# Minibinder design against RecX

The target is the regulatory protein RecX from the plant family Cannabaceae, possibly a single domain of it. Its binding site is largely helical, with basic side chains surrounding an aromatic patch.

Target sequence: MENLINIKESSHGLSKLSMDRLFVQASKQWLRSRDAPKETRKTRIIRWLHYRGFSWDVISSIVKRLESSDPT

Starting binder, 82 residues: NELEKMVKEMEEFIKFLIKILKENVSPEVAEEQKAIFERALKYFKEVIERSKDPEEIREIFRDIMEDMKYDVLDALEEAASQ

In silico complex, binder last:
């Protein structure tokens, strides 16, 4: 059951709204590197998120969303 | 040398970008972005220490400088839309 850690959204510093806003910002960065190989884009966006202080759980979630939303 | 010049150039660019944010967006955003940019600078210094490939160092330098520029442009755009 994924609901057993409900307070984790708040105590880990990111709500659903904050995650959606971060995804919008990260999508802008992702599009800026669209001419590079996928692994290069991935490394760059991970680094960009890391500077912002996000945990690996947050970073991996954003990257997963970016990859799944990119049809080509 | 070239590496010391890159570090200095990044430091100067960060100061310039933070001044833009203080003047055109807000002190709060400027302080937030300063912390992010200082972490990016620290990372770049680590790249210099671990990398033996001058082309890798130059590429990462360019990418970080470009990303910082876009971060500020995005903040300016957001402020203008308020």
């Amino acid at each position: 059951m994924e609901n057993l850690i409900n307070i984790k959204e708040s105590s880990h510093g990111l709500s659903k709204l904050s995650m959606d806003r971060l995804f919008v910002q990260a999508s802008k960065q992702w599009l800026r590197s669209r001419d590079a190989p996928k692994e290069t884009r991935k490394t760059r966006i991970i680094r960009w998120l890391h500077y912002r202080g996000f945990s690996w759980d947050v970073i991996s979630s954003i990257v997963k969303r970016l990859e799944s939303s990119d049809p080509t | 040398n070239e590496l010391e010049k890159m570090v200095k150039e990044m430091e100067e660019f960060i100061k310039f970008l933070i001044k833009i944010l203080k003047e055109n967006v807000s002190p709060e955003v400027a302080e937030e972005q300063k912390a992010i940019f200082e972490r990016a600078l620290k990372y770049f210094k680590e790249v210099i220490e671990r990398s033996k490939d001058p082309e890798e160092i130059r590429e990462i330098f360019r990418d970080i400088m470009e990303d910082m520029k876009y971060d500020v442009l995005d903040a300016l755009e957001e402020a203008a839309s308020q």

The binder's second helix lies against target Tyr51, while its third presents acidic side chains to target Lys28, Arg32, Arg44, Arg47 and Arg52. All structures and binding outcomes here are computer predictions, not measurements. Each variant makes substitutions in the template, the best binder so far, and is compared with it.

## 1. Asp63→Tyr

Asp63→Tyr, in helix 3, leaves predicted affinity about the same. The aspartate forms salt bridges with target Arg44 and Arg47, whereas the tyrosine rests against target Thr40 and Arg44. Added packing may offset the lost charge pairing. The starting design remains the template.

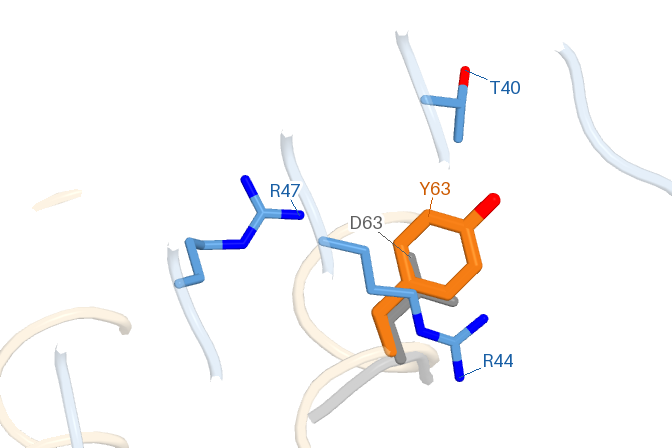
Asp63→Tyr beside target Thr40, Arg44 and Arg47, with the old side chain gray, the new one orange and target residues blue. Each close-up shows one of several predicted models, with close polar atoms joined by dashes; some don't hold up in repeat predictions, and the text doesn't count them.

## 2. Val47→Ile and Asp63→Gln

Together, Val47→Ile and Asp63→Gln are expected to enhance affinity greatly. Binder position 47, in helix 2, makes no lasting target contact with either side chain. Gln63 still lies against target Arg44 and replaces the salt bridges with a hydrogen bond to target Arg47. Its longer, neutral side chain may fit better between the arginines, although neither substitution is tested alone. This variant becomes the template.

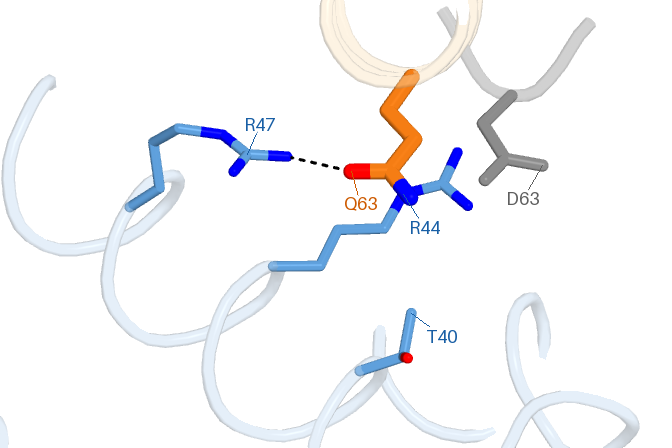
Asp63→Gln with target Thr40, Arg44 and Arg47.

## 3. Asp67→Glu and Tyr70→Phe

The variant with Asp67→Glu and Tyr70→Phe ranks worse. Glu67 keeps the salt bridge to target Arg44 and reaches target Arg47, but gives up packing against target Trp48. Phe70 covers target Arg32 as the tyrosine does. Further along helix 3, Asp74 and Glu77 lose hold of target Lys28, so the pair may shift the helix slightly. Neither substitution is kept.

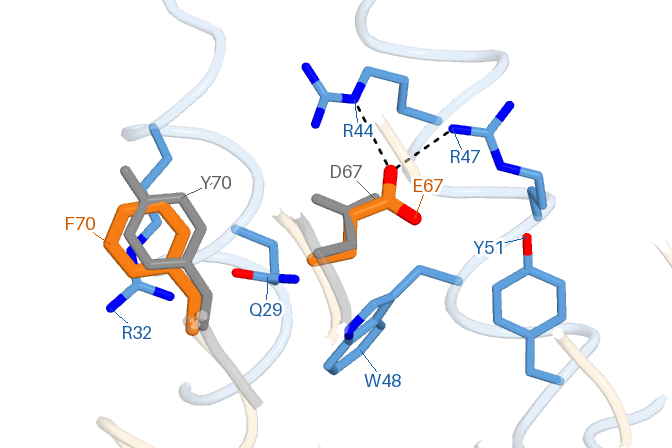
Asp67→Glu and Tyr70→Phe among target Gln29, Arg32, Arg44, Arg47, Trp48 and Tyr51.

## 4. Asp74→Val

Asp74→Val is expected to reduce affinity sharply. The aspartate, late in helix 3, pairs with both Lys28 and Arg32 of the target. Valine has no charge to offer them and makes no stable contact, and the bridge from binder Glu77 to target Lys28 also disappears. Asp74 appears to anchor this end of the helix, and it stays.

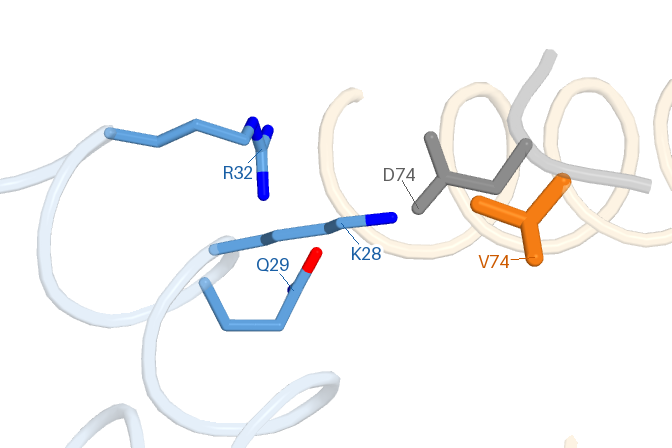
Asp74→Val near target Lys28, Gln29 and Arg32.

## 5. Ala40→Val and Asp74→Asn

Combining Ala40→Val with Asp74→Asn is computed to be highly unfavorable. The binder cannot be placed reliably, so its new contacts are unknown. In the template, Ala40 of helix 2 sits against target Tyr51, where valine could be too bulky. Asparagine removes the charge that pairs with target Lys28 and Arg32. Either could be responsible, and both are discarded.

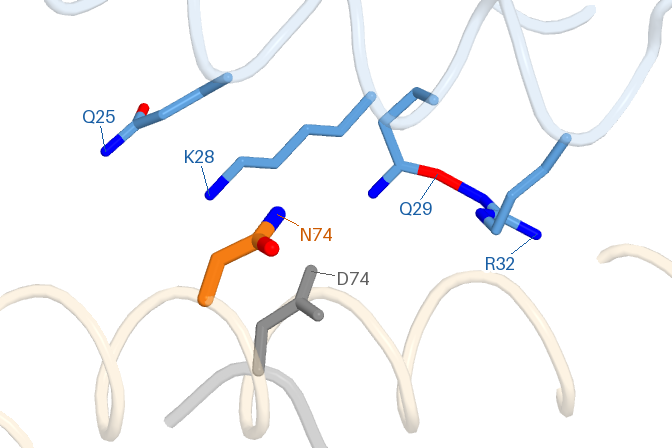
Asp74→Asn with target Gln25, Lys28, Gln29 and Arg32.

## 6. Ile60→Val

With Ile60→Val, the ranking is essentially unchanged. Neither side chain at this helix 3 position touches the target consistently, which probably explains why losing a methyl group matters little. The template keeps Ile60.

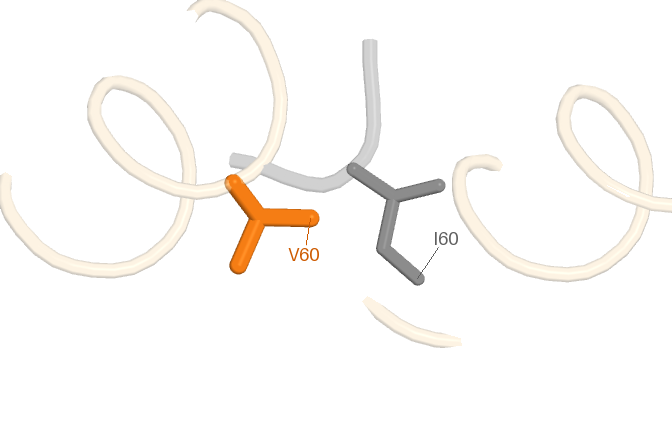
Ile60→Val, with no target residue close enough to be drawn.

## 7. Gln33→Tyr

Gln33→Tyr is computed to be neutral. The glutamine, in helix 2, only grazes target Arg52. The tyrosine instead meets Ile5 in a target loop, and binder Glu32 gains a salt bridge to target Lys8. These peripheral contacts bring no clear benefit, and the template stands.

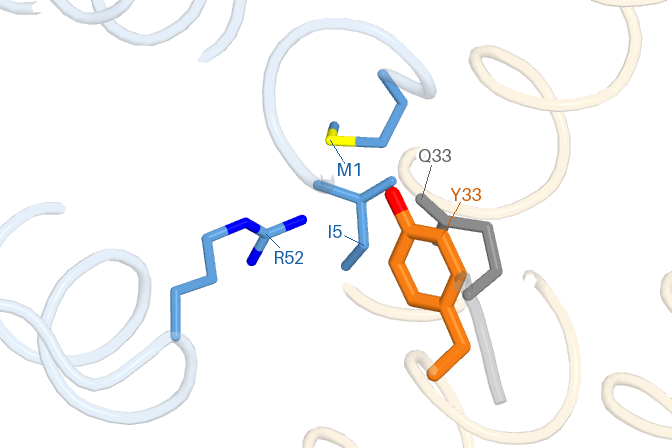
Gln33→Tyr near target Met1, Ile5 and Arg52.

## 8. Ser81→Ala

Ser81→Ala has no appreciable effect on predicted affinity. Alanine generally favors helices, but this position at the tip of helix 3 engages the target with neither residue. Ser81 is retained.

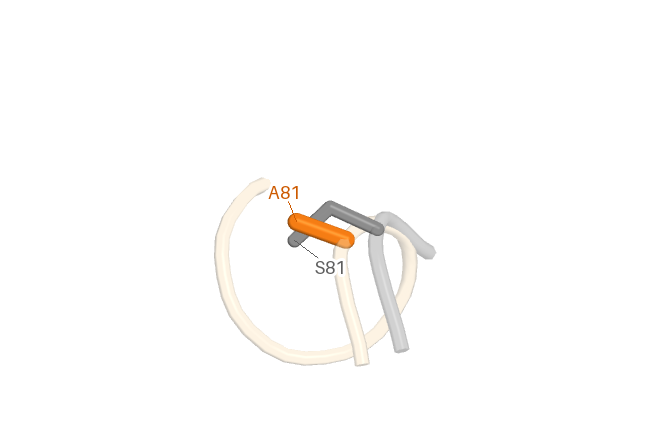
Ser81→Ala, with the old binder laid onto the new pose and no target residue close enough to be drawn.

## 9. Glu77→Ser

The Glu77→Ser variant ranks level with the template. The short serine loses the glutamate's salt bridge to target Lys28 and finds no other partner. That bridge seems dispensable, perhaps because binder Asp74 serves the same lysine. The substitution is not carried forward.

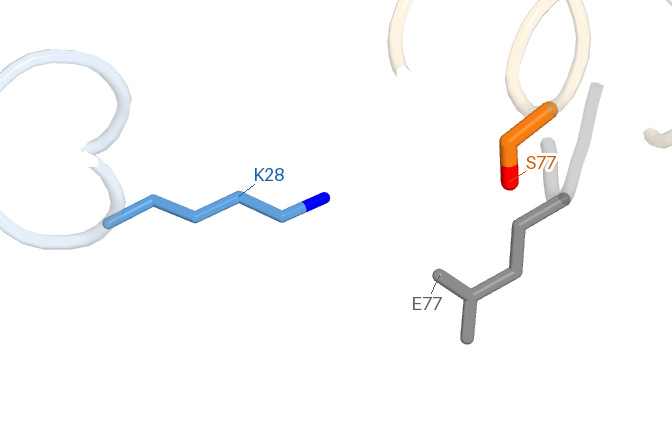
Glu77→Ser beside target Lys28.

## 10. Gln63→Tyr and Glu77→Gln

Gln63→Tyr with Glu77→Gln ranks much worse. Tyr63 packs against target Thr40 and Arg44 but lacks the hydrogen bond to target Arg47. Gln77 merely brushes target Lys28, while binder Asp67 gains packing against target Arg44. Since variant 9 tolerates losing the Glu77 bridge, removal of Gln63 is the likelier cause, though it is not isolated here. Both substitutions are dropped.

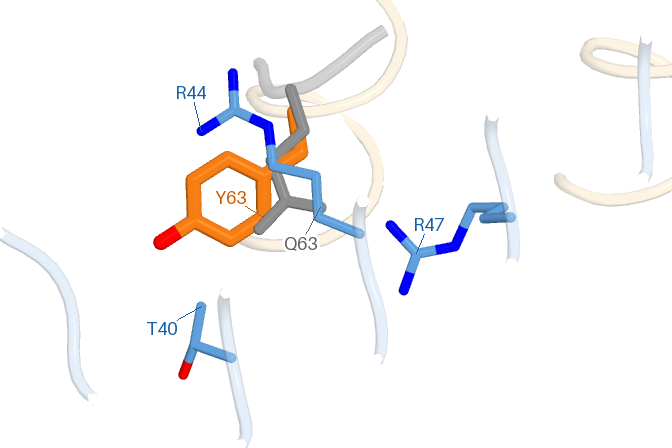
Gln63→Tyr with target Thr40, Arg44 and Arg47.

## 11. Tyr43→Ile

Tyr43→Ile, in helix 2, is expected to enhance affinity. Isoleucine keeps the packing against target Arg47 and Tyr51 and adds target His50. Binder Ile60 and Ile64 now also meet target Arg47, and Asp71 gains a hydrogen bond to target Tyr51, although Asp74 no longer packs against target Lys28. The smaller nonpolar side chain plausibly lets both helices settle closer around the site's center. This variant is the new template.

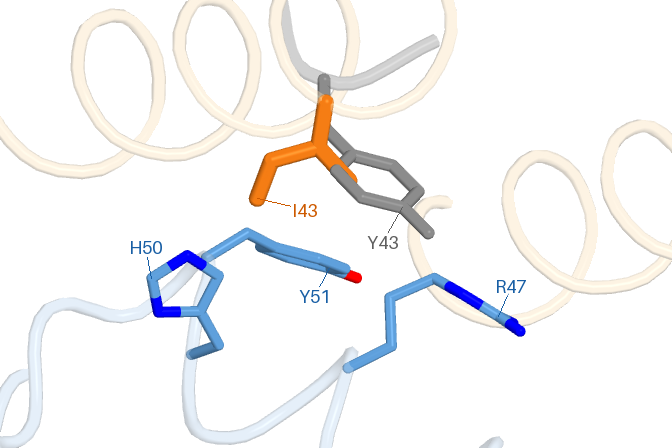
Tyr43→Ile against target Arg47, His50 and Tyr51.

## 12. Ala35→Gly and Ile60→Val

Predicted affinity holds steady with Ala35→Gly and Ile60→Val. Position 35, in helix 2, has no regular target partner before or after. Position 60 now lies against target Arg47, and valine preserves that contact, so the shorter side chain appears sufficient. The template is unchanged.

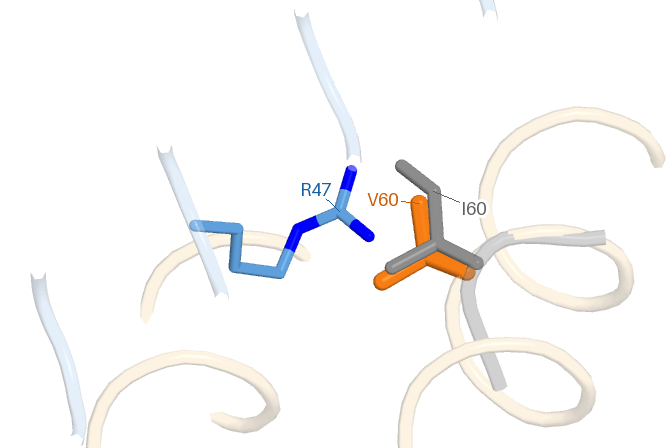
Ile60→Val next to target Arg47.

## 13. Ala40→Ser

Ala40→Ser is computed to be strongly unfavorable. Alanine's methyl group rests on target Tyr51, and with serine no dependable binding pose emerges. A hydroxyl group may be costly to bury against the ring, or may simply not fit. Together with variant 5, this suggests a tight, nonpolar spot. Ala40 stays.

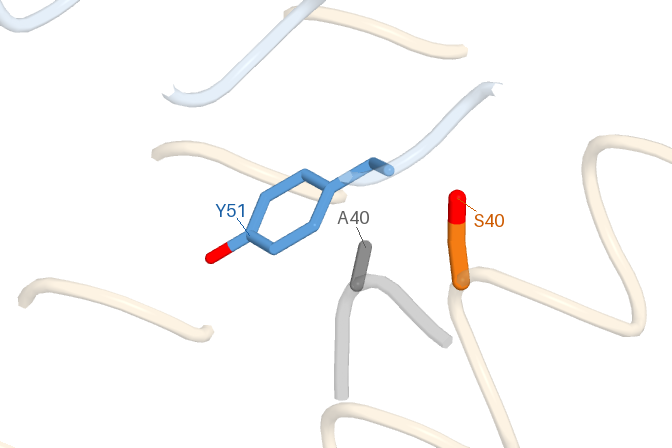
Ala40→Ser beside target Tyr51.

## 14. Asp67→Tyr and Glu78→Phe

A large drop in affinity is predicted for Asp67→Tyr with Glu78→Phe. The resulting complex is too uncertain to assign contacts. In the template, Asp67 hydrogen-bonds to target Gln29, pairs with target Arg44 and lies against target Trp48, while Glu78 touches only target Ile5. A bulky, uncharged ring at the central position 67 is the more plausible problem, but the effects cannot be separated. Neither is adopted.

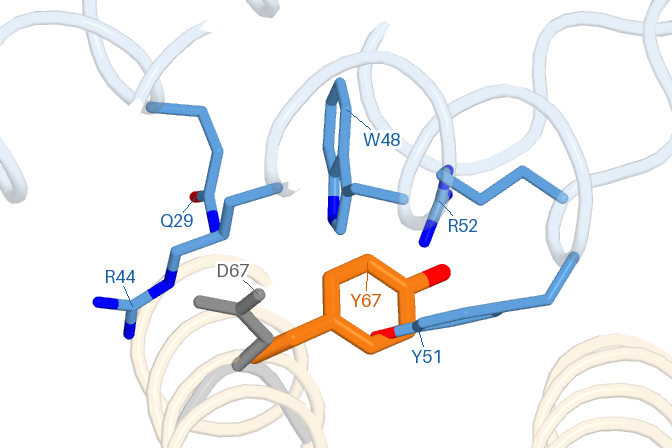
Asp67→Tyr among target Gln29, Arg44, Trp48, Tyr51 and Arg52, with the variant laid onto the earlier design's pose.

## 15. Ile47→Glu

Ile47→Glu ranks about the same as the template. Both side chains only skim target Arg47, and the added negative charge forms no salt bridge with it. This tolerance hints that Gln63 matters more in variant 2. The binder keeps Ile47.

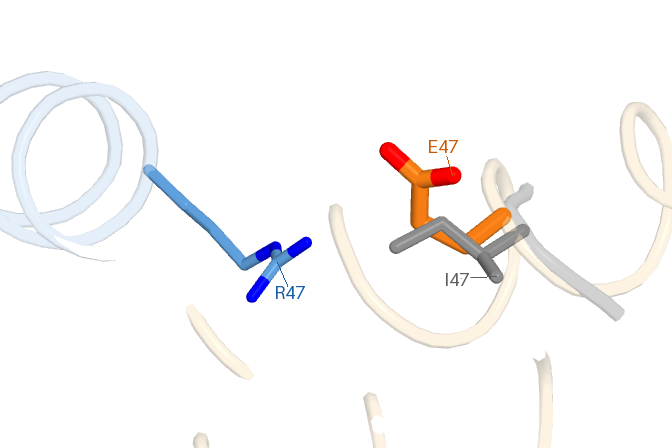
Binder Ile47→Glu near target Arg47.

## 16. Lys19→Ser

Little change in affinity is expected from Lys19→Ser. The position lies in helix 1, outside the interface, and neither residue holds any contact with the target. The template retains its lysine.

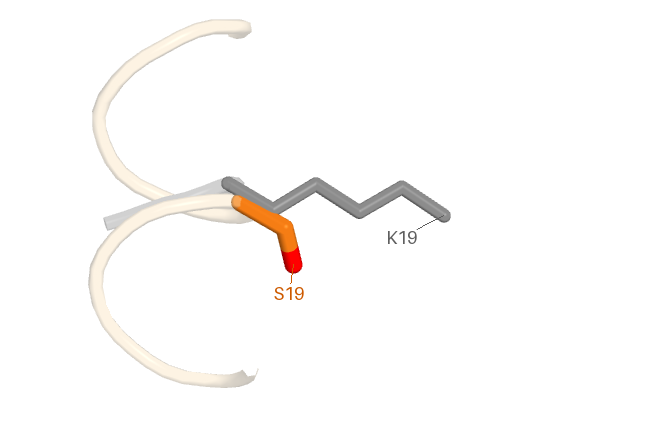
Lys19→Ser, with no target residue near enough to be drawn.

## 17. Ile64→Thr and Tyr70→Glu

Ile64→Thr and Tyr70→Glu together rank far worse. Thr64 leaves target Arg47 to touch and hydrogen-bond with target Tyr51, while binder Asp71 loses its own bond to that tyrosine. Glu70 stays against target Arg32 and adds a salt bridge. The new polar contacts apparently do not compensate for removing larger hydrophobic surfaces, though each substitution's share is unknown. Both are set aside.

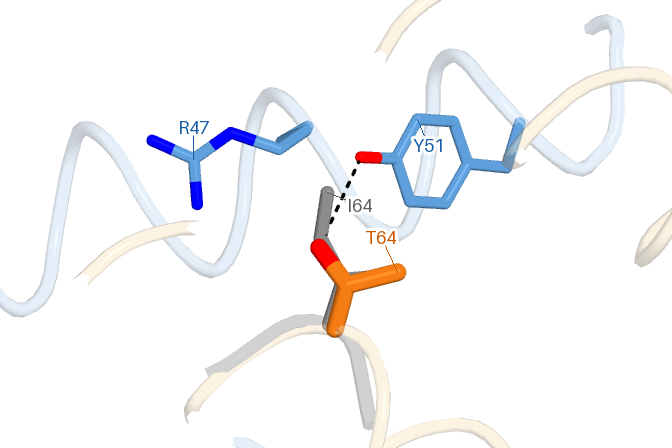
Ile64→Thr with target Arg47 and Tyr51.

## 18. Glu78→Asp

Glu78→Asp is computed to make no real difference. The shorter side chain keeps its charge but no longer reaches target Ile5, suggesting that this contact at the rim contributes little. Glu78 remains in the template.

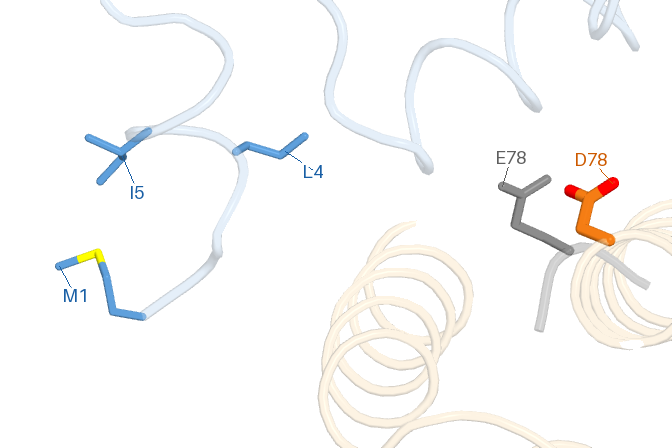
Glu78→Asp near target Met1, Leu4 and Ile5.

## 19. Ile43→His

Ile43→His is expected to reduce affinity substantially. Histidine still touches target His50 and Tyr51 and hydrogen-bonds to the former, but loses target Arg47. Binder Gln63 gains a backbone hydrogen bond with target Arg44. However, the links from binder Asp67, Asp71 and Asp74 to target Gln29, Tyr51 and Lys28, respectively, are lost. Like the original tyrosine, this polar ring seems to seat the helices less well than isoleucine, which is retained.

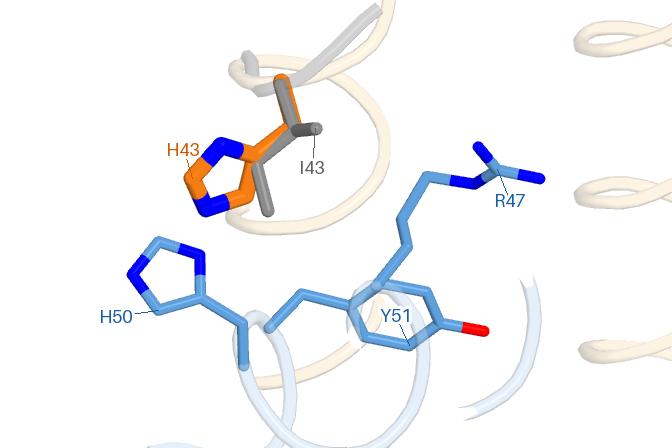
Ile43→His against target Arg47, His50 and Tyr51.

## The final design

Variant 11 is the best overall, carrying Tyr43→Ile, Val47→Ile and Asp63→Gln. It ranks far better than the starting binder, and its interface is predicted with confidence.

Final sequence: NELEKMVKEMEEFIKFLIKILKENVSPEVAEEQKAIFERALKIFKEIIERSKDPEEIREIFRQIMEDMKYDVLDALEEAASQ

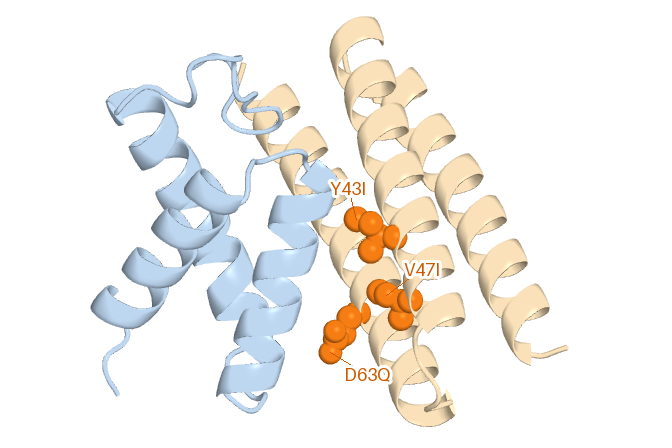
The final complex, with the target pale blue, the binder pale orange and side chains that differ from the start as orange spheres.

## What the target wants from a binder

Around target Tyr51, the predictions favor compact, nonpolar side chains on helix 2: alanine at binder position 40 and isoleucine at 43, alongside Ile36. Serine at 40 and tyrosine or histidine at 43 fare worse.

On helix 3, they favor keeping Asp74 opposite target Lys28 and Arg32. The best designs also have neutral Gln63 by target Arg44 and Arg47, Ile64 against target Arg47, Asp67 by target Trp48 and Tyr70 over target Arg32, though the evidence for these comes largely from paired substitutions. Binder Asp71, which bonds to target Trp48, Tyr51 and Arg52, is never varied.

Binder positions 19, 33, 35, 47, 60, 77, 78 and 81 tolerate the substitutions that leave the center untouched. Overall, the predictions favor a closely fitting nonpolar center flanked by well-placed acids, and argue against removing the charge at 74 or trading central packing for extra polar contacts.